A phenylalanine on a helix stood out in this site on the DUF952 domain-containing protein from Synechocystis: all three CDR loops of the starting nanobody met it. Every structure and binding effect here was computed, not measured, and may be mistaken.

Target: MAIIFHIAEVPQWALAQQRGQYEADSLAEVGFIHGATASQLPKVAHTFYAGRDGLLLLEIDSERLTSQVRWEAPVHPQTIEDINHLNQEVFPHIYGAVNLGAVVSVRPLQWQQEGFNIR

Starting binder: DVQLVESGGGSVQAGGSLRLSCAASGKTSSTIVMGWFRQAPGKEREGVAAGTTTGVATYYADSVKGRFTVSLDNAENTVYLQMNSLKPEDTALYYCAASKNPEGLGLPEKAYRYWGQGTQVTVSS

Numbering is sequential along each chain, not by an antibody scheme. Binder Ile32, Val33, Thr52, Thr54 and Pro102 surrounded that phenylalanine, Phe48, while CDR3 also reached target Asp25, Glu29 and His34. All substitutions were in the binder, each made on the best design so far, called the working design.

## Variant 1

Leucine 105 to phenylalanine changed a CDR3 residue with no consistent target contact. In this variant, the predicted interaction was preserved. The ring lay against target Phe48 without evident benefit, and leucine was retained.

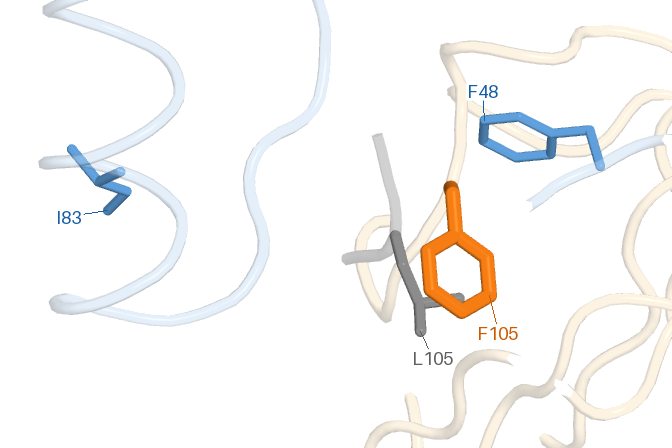
Leucine 105 to phenylalanine near target Phe48 and Ile83, with the old side chain gray, the new one orange and target residues blue. These views use one predicted model apiece and draw its polar contacts as dashes; the description keeps to bonds found in a majority of the models.

## Variant 2

Alanine 57 to tyrosine, serine 99 to lysine and leucine 105 to tryptophan came together. Ala57 had grazed target Thr47, Ser99 had grazed target Glu29, and Leu105 had no regular partner. This binder was predicted to bind less tightly than the working design. It could not be placed reliably, possibly because of the added bulk.

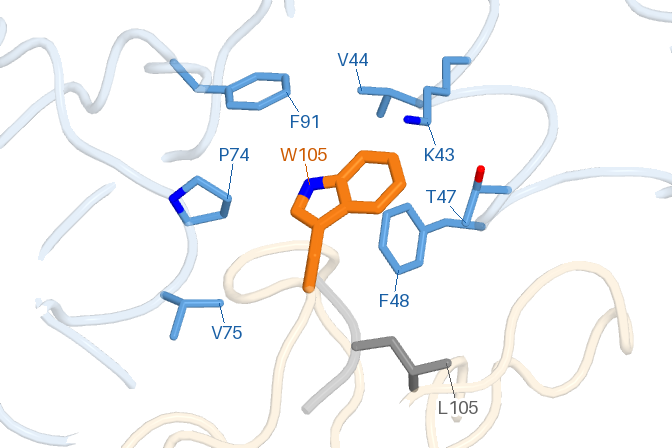
Leucine 105 to tryptophan, with target residues including Thr47, Phe48 and Val75.

## Variant 3

CDR3 took serine 99 to tyrosine, asparagine 101 to serine and proline 102 to phenylalanine. Ser99 had brushed target Glu29, Asn101's backbone had hydrogen-bonded to it, and Pro102 had rested on target His34, Phe48 and Tyr49. The substitutions weakened predicted binding. No dependable complex emerged; losing proline may have loosened the loop, but that change was not isolated.

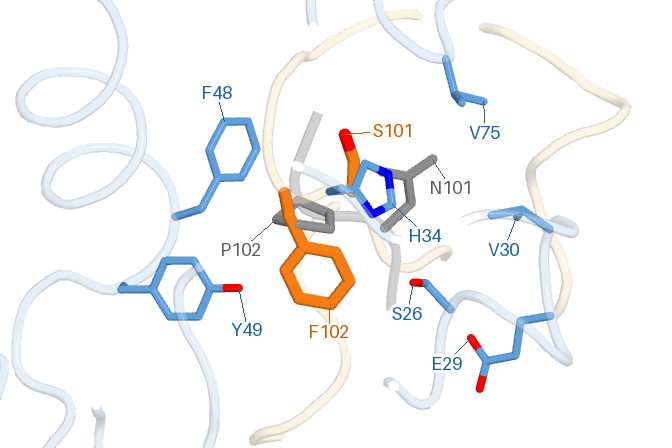
Proline 102 to phenylalanine and asparagine 101 to serine, near target Glu29, His34 and Phe48.

## Variant 4

Alanine 57 to valine, proline 102 to glycine and arginine 113 to lysine were combined. Ala57 had skimmed target Thr47, Pro102 had met the target's aromatic cluster, and Arg113 had hydrogen-bonded to the backbone of target Glu29. In this variant, the modelled interaction was weakened. Its geometry was uncertain, and proline loss was again a plausible but unproven cause.

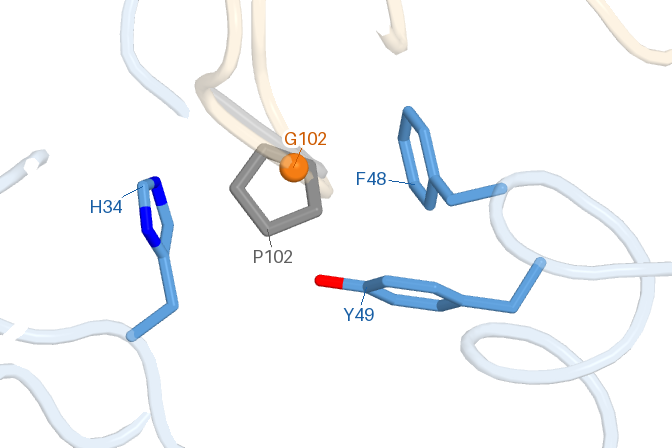
Proline 102 to glycine beside target His34, Phe48 and Tyr49.

## Variant 5

Threonine 52 to methionine replaced a CDR2 residue lying against target Phe48. The resulting binder was expected to bind less tightly. No reliable arrangement was found, perhaps because the longer side chain lacked room beside the ring.

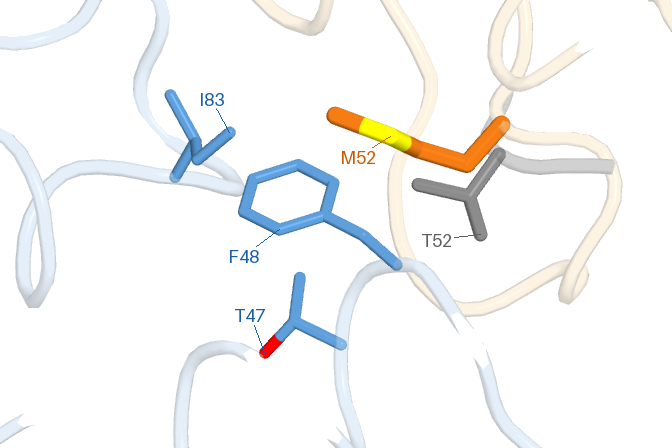
Threonine 52 to methionine near target Thr47, Phe48 and Ile83.

## Variant 6

Threonine 54 to serine accompanied glutamate 103 to serine and arginine 113 to lysine. Thr54 had hydrogen-bonded to the backbone of target Thr47 and touched Phe48, Tyr49 and Ala50. Glu103 had hydrogen-bonded to target His34 and His93, and Arg113 to the backbone of target Glu29. Together the substitutions strengthened predicted binding, and this became the working design.

The binder shifted. Ser54 kept the Thr47 bond and Ala50 contact, Ser103 bonded to His34 and met target Val30 and Val75, and Lys113 only grazed Glu29. Binder Thr52 gained a bond to the Thr47 backbone, and binder Leu105 now lay against target Phe48 and His76. Smaller side chains may have let the loops settle better, though no single substitution could be credited.

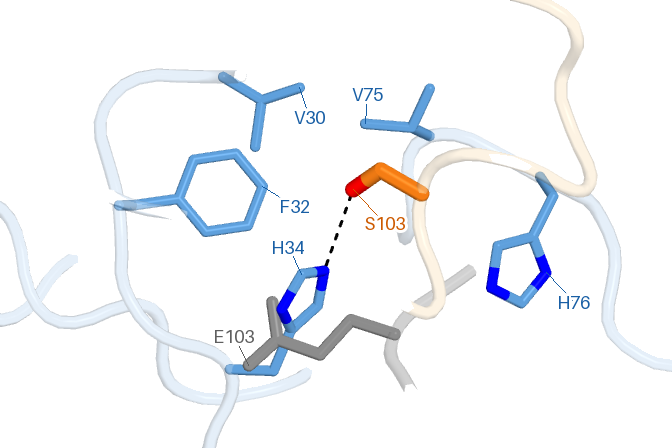
Glutamate 103 to serine near target Val30, His34 and Val75, with the old binder superimposed on the new pose.

## Variant 7

Tyrosine 59 to threonine, leucine 105 to glycine and proline 108 to tyrosine came together. Tyr59 had touched target Pro77, Leu105 target Phe48 and His76, and Pro108 target Val75. In this variant, the computed interaction was weakened. The binder moved, bringing Thr59 to target Ile83 and Tyr108 to target His76 and Thr79, while Gly105 made only glancing contacts. The new packing may not have repaid the loss at Phe48.

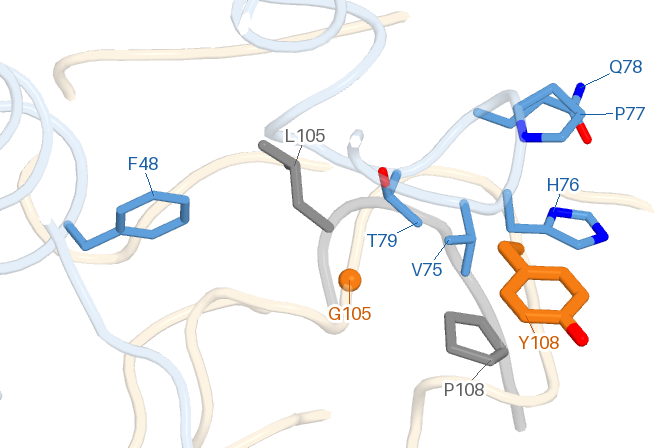
Leucine 105 to glycine and proline 108 to tyrosine, with target Phe48 and Val75 through Thr79.

## Variant 8

Valine 33 to methionine lengthened a CDR1 side chain touching target Phe48. This binder was predicted to hold less tightly. Methionine still met the ring, but the binder shifted and its Asn101 lost a hydrogen bond to target Glu29, suggesting that the extra length displaced other contacts.

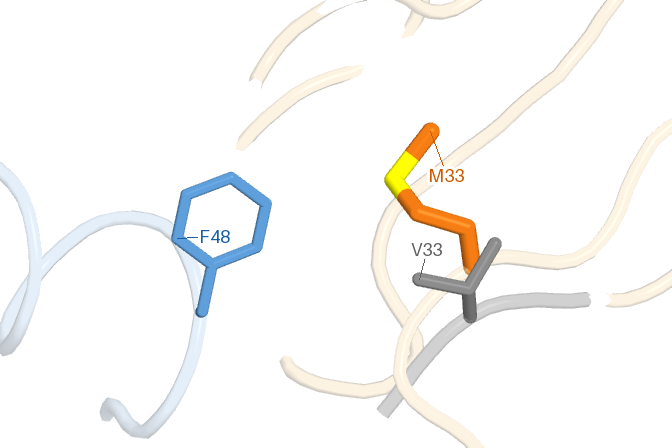
Valine 33 to methionine beside target Phe48.

## Variant 9

Leucine 105 to glutamine put an amide where leucine had met target Phe48 and His76. The substitution greatly weakened predicted binding. No trustworthy placement emerged; a polar group probably suited this aromatic surface poorly.

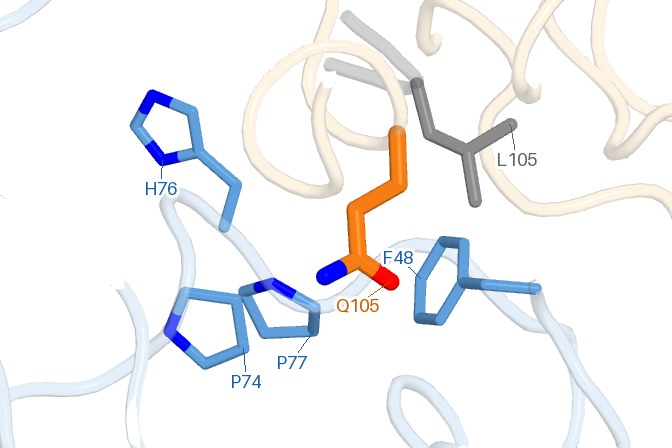
Leucine 105 to glutamine near target Phe48 and His76.

## Variant 10

Valine 33 to tyrosine replaced a compact neighbor of target Phe48. In this variant, the modelled interaction was much weakened. The contacts were unresolved, but together with the methionine result this suggested little room at position 33.

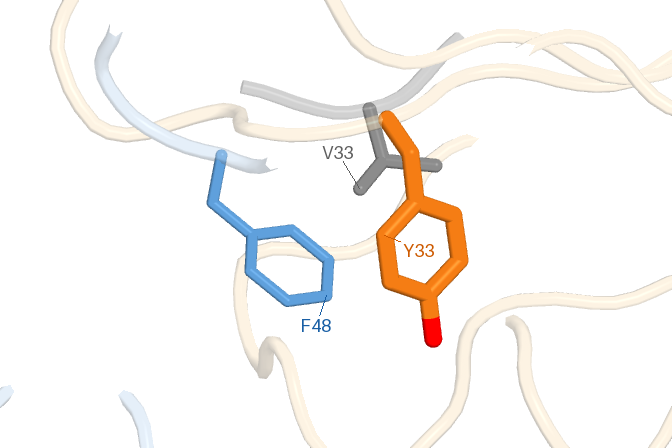
Valine 33 to tyrosine beside target Phe48.

## Variant 11

Leucine 105 to isoleucine moved the branch point of the side chain touching target Phe48 and His76. This binder was expected to bind far less tightly. Isoleucine scarcely reached Phe48, and in the shifted complex binder Ser103 and Lys110 left target Val30. Shape apparently mattered as well as hydrophobicity.

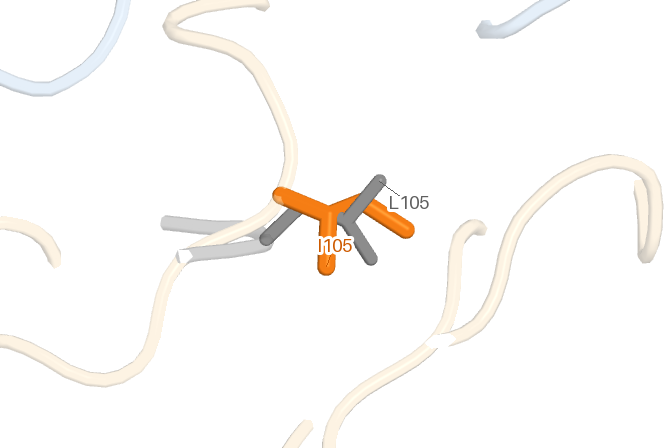
Leucine 105 to isoleucine, with the old binder superimposed on the new pose.

## Variant 12

Serine 103 to glycine trimmed a residue that had hydrogen-bonded to target His34 and touched Val30 and Val75. The substitution weakened computed binding. Glycine only brushed His34 and Val75, so the lost bond and packing, perhaps with added flexibility, were the likely cost.

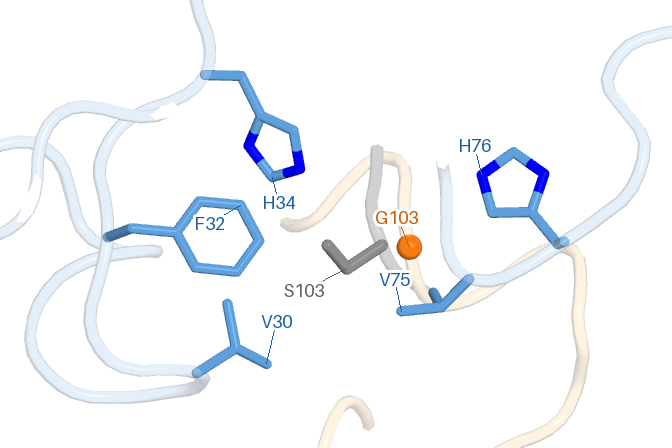
Serine 103 to glycine near target Val30, His34 and Val75.

## Variant 13

Serine 30 to glycine, tyrosine 59 to isoleucine and leucine 105 to glutamate were combined. Ser30 had skimmed target Glu9 and Arg52, Tyr59 had met target Pro77, and Leu105 target Phe48 and His76. In this variant, the predicted interaction was severely weakened. The binder had no reliable position. A charge beside Phe48 was a reasonable suspect, though the other changes could have contributed.

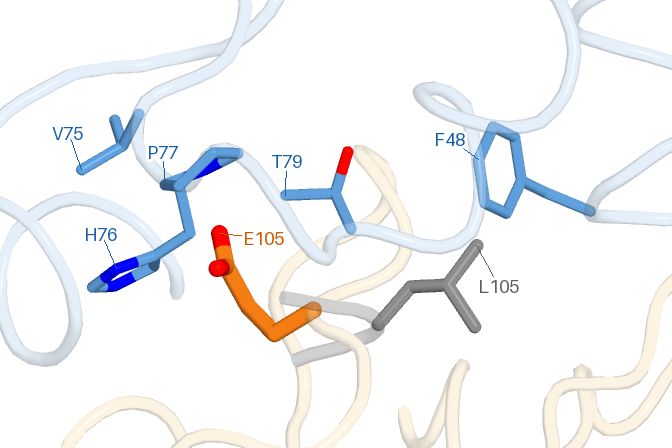
Leucine 105 to glutamate near target Phe48, Val75 and His76.

## Variant 14

Lysine 100 to asparagine replaced a CDR3 residue salt-bridged to target Asp25. This binder was predicted to bind more tightly and became the working design. Asn100 hydrogen-bonded to Asp25, binder Lys113 took over the salt bridge, and binder Ser103 added a backbone hydrogen bond to target His34. The shorter, neutral side chain may have let two residues share the carboxylate.

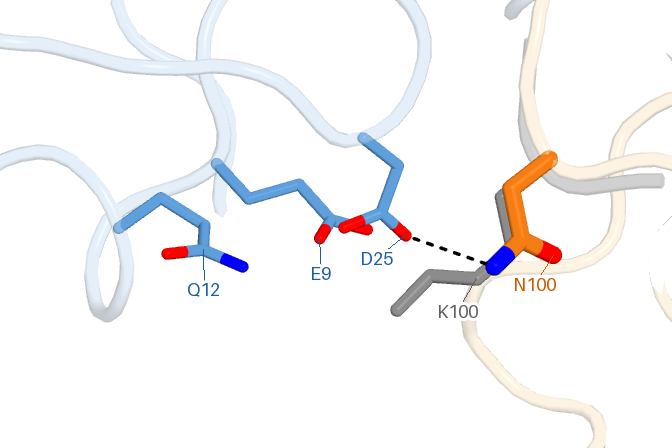
Lysine 100 to asparagine near target Glu9, Gln12 and Asp25.

## Variant 15

Glycine 106 to glutamine added a side chain where CDR3 had lightly touched target Val75 and His76. It left predicted binding essentially unchanged and was not carried forward. Glutamine reached target Pro74, a contact that seemingly added little.

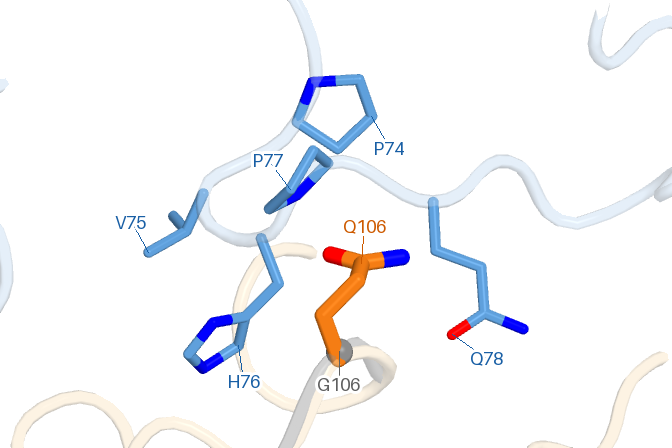
Glycine 106 to glutamine beside target Pro74 through Gln78.

## Variant 16

Serine 30 to leucine changed a CDR1 residue that by now hydrogen-bonded to target Glu9. In this variant, the computed interaction was weakened. Leucine rested against Glu9, probably a poor exchange for a hydroxyl able to bond with it.

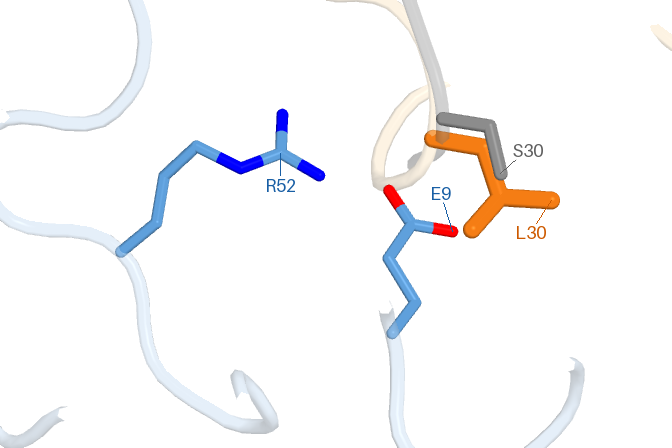
Serine 30 to leucine near target Glu9 and Arg52.

## Variant 17

Serine 29 to proline, asparagine 100 to threonine and leucine 105 to tyrosine came together. Ser29's backbone had hydrogen-bonded to target Arg52, Asn100 had bonded to target Asp25, and Leu105 had touched target Phe48. This binder was predicted to bind far less tightly. Pro29 and Tyr105 kept those contacts, whereas Thr100 lost Asp25 and only grazed target Glu29. That loss may have contributed, but the contacts did not fully explain so large a drop.

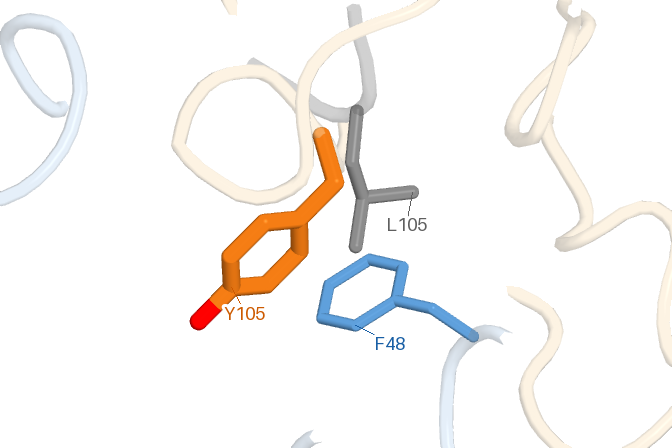
Leucine 105 to tyrosine beside target Phe48.

## The resulting design

Variant 14 was best overall, with far stronger predicted binding than the start and a confidently modelled interface. It carried threonine 54 to serine, lysine 100 to asparagine, glutamate 103 to serine and arginine 113 to lysine.

Final binder: DVQLVESGGGSVQAGGSLRLSCAASGKTSSTIVMGWFRQAPGKEREGVAAGTTSGVATYYADSVKGRFTVSLDNAENTVYLQMNSLKPEDTALYYCAASNNPSGLGLPEKAYKYWGQGTQVTVSS

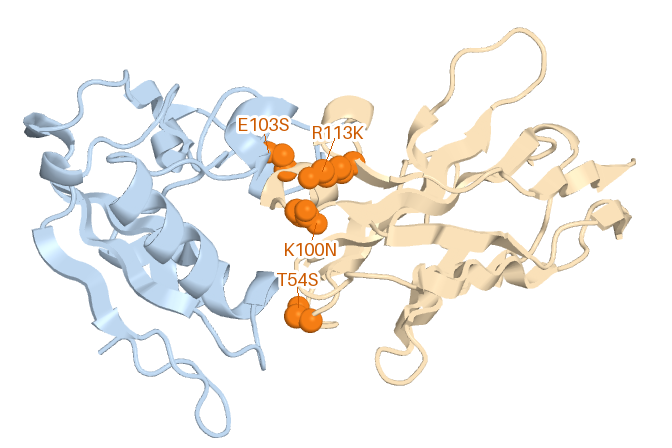
The final complex, with the target pale blue, the binder pale orange and side chains that differ from the start as orange spheres.

The predictions favored closely fitted packing around target Phe48, supplied by binder Ile32, Val33, Thr52, Pro102 and Leu105. Positions 33 and 52 did best with compact side chains. Position 105 tolerated phenylalanine in the starting arrangement, but once leucine had settled against Phe48, even isoleucine was costly.

Around that core, they favored small polar binder residues: Ser30 for target Glu9, Ser54 for the backbone of target Thr47, Asn101 for target Glu29, Ser103 for target His34, and Asn100, supported by positively charged Lys113, for target Asp25. Of these, positions 30, 100 and 103 had the support of single substitutions.

The predictions argued against bulk at 33 or 52, a polar or beta-branched residue at 105, and giving up the serine hydrogen bonds at 30 or 103. Less directly, since it changed only in combinations, they also favored keeping Pro102.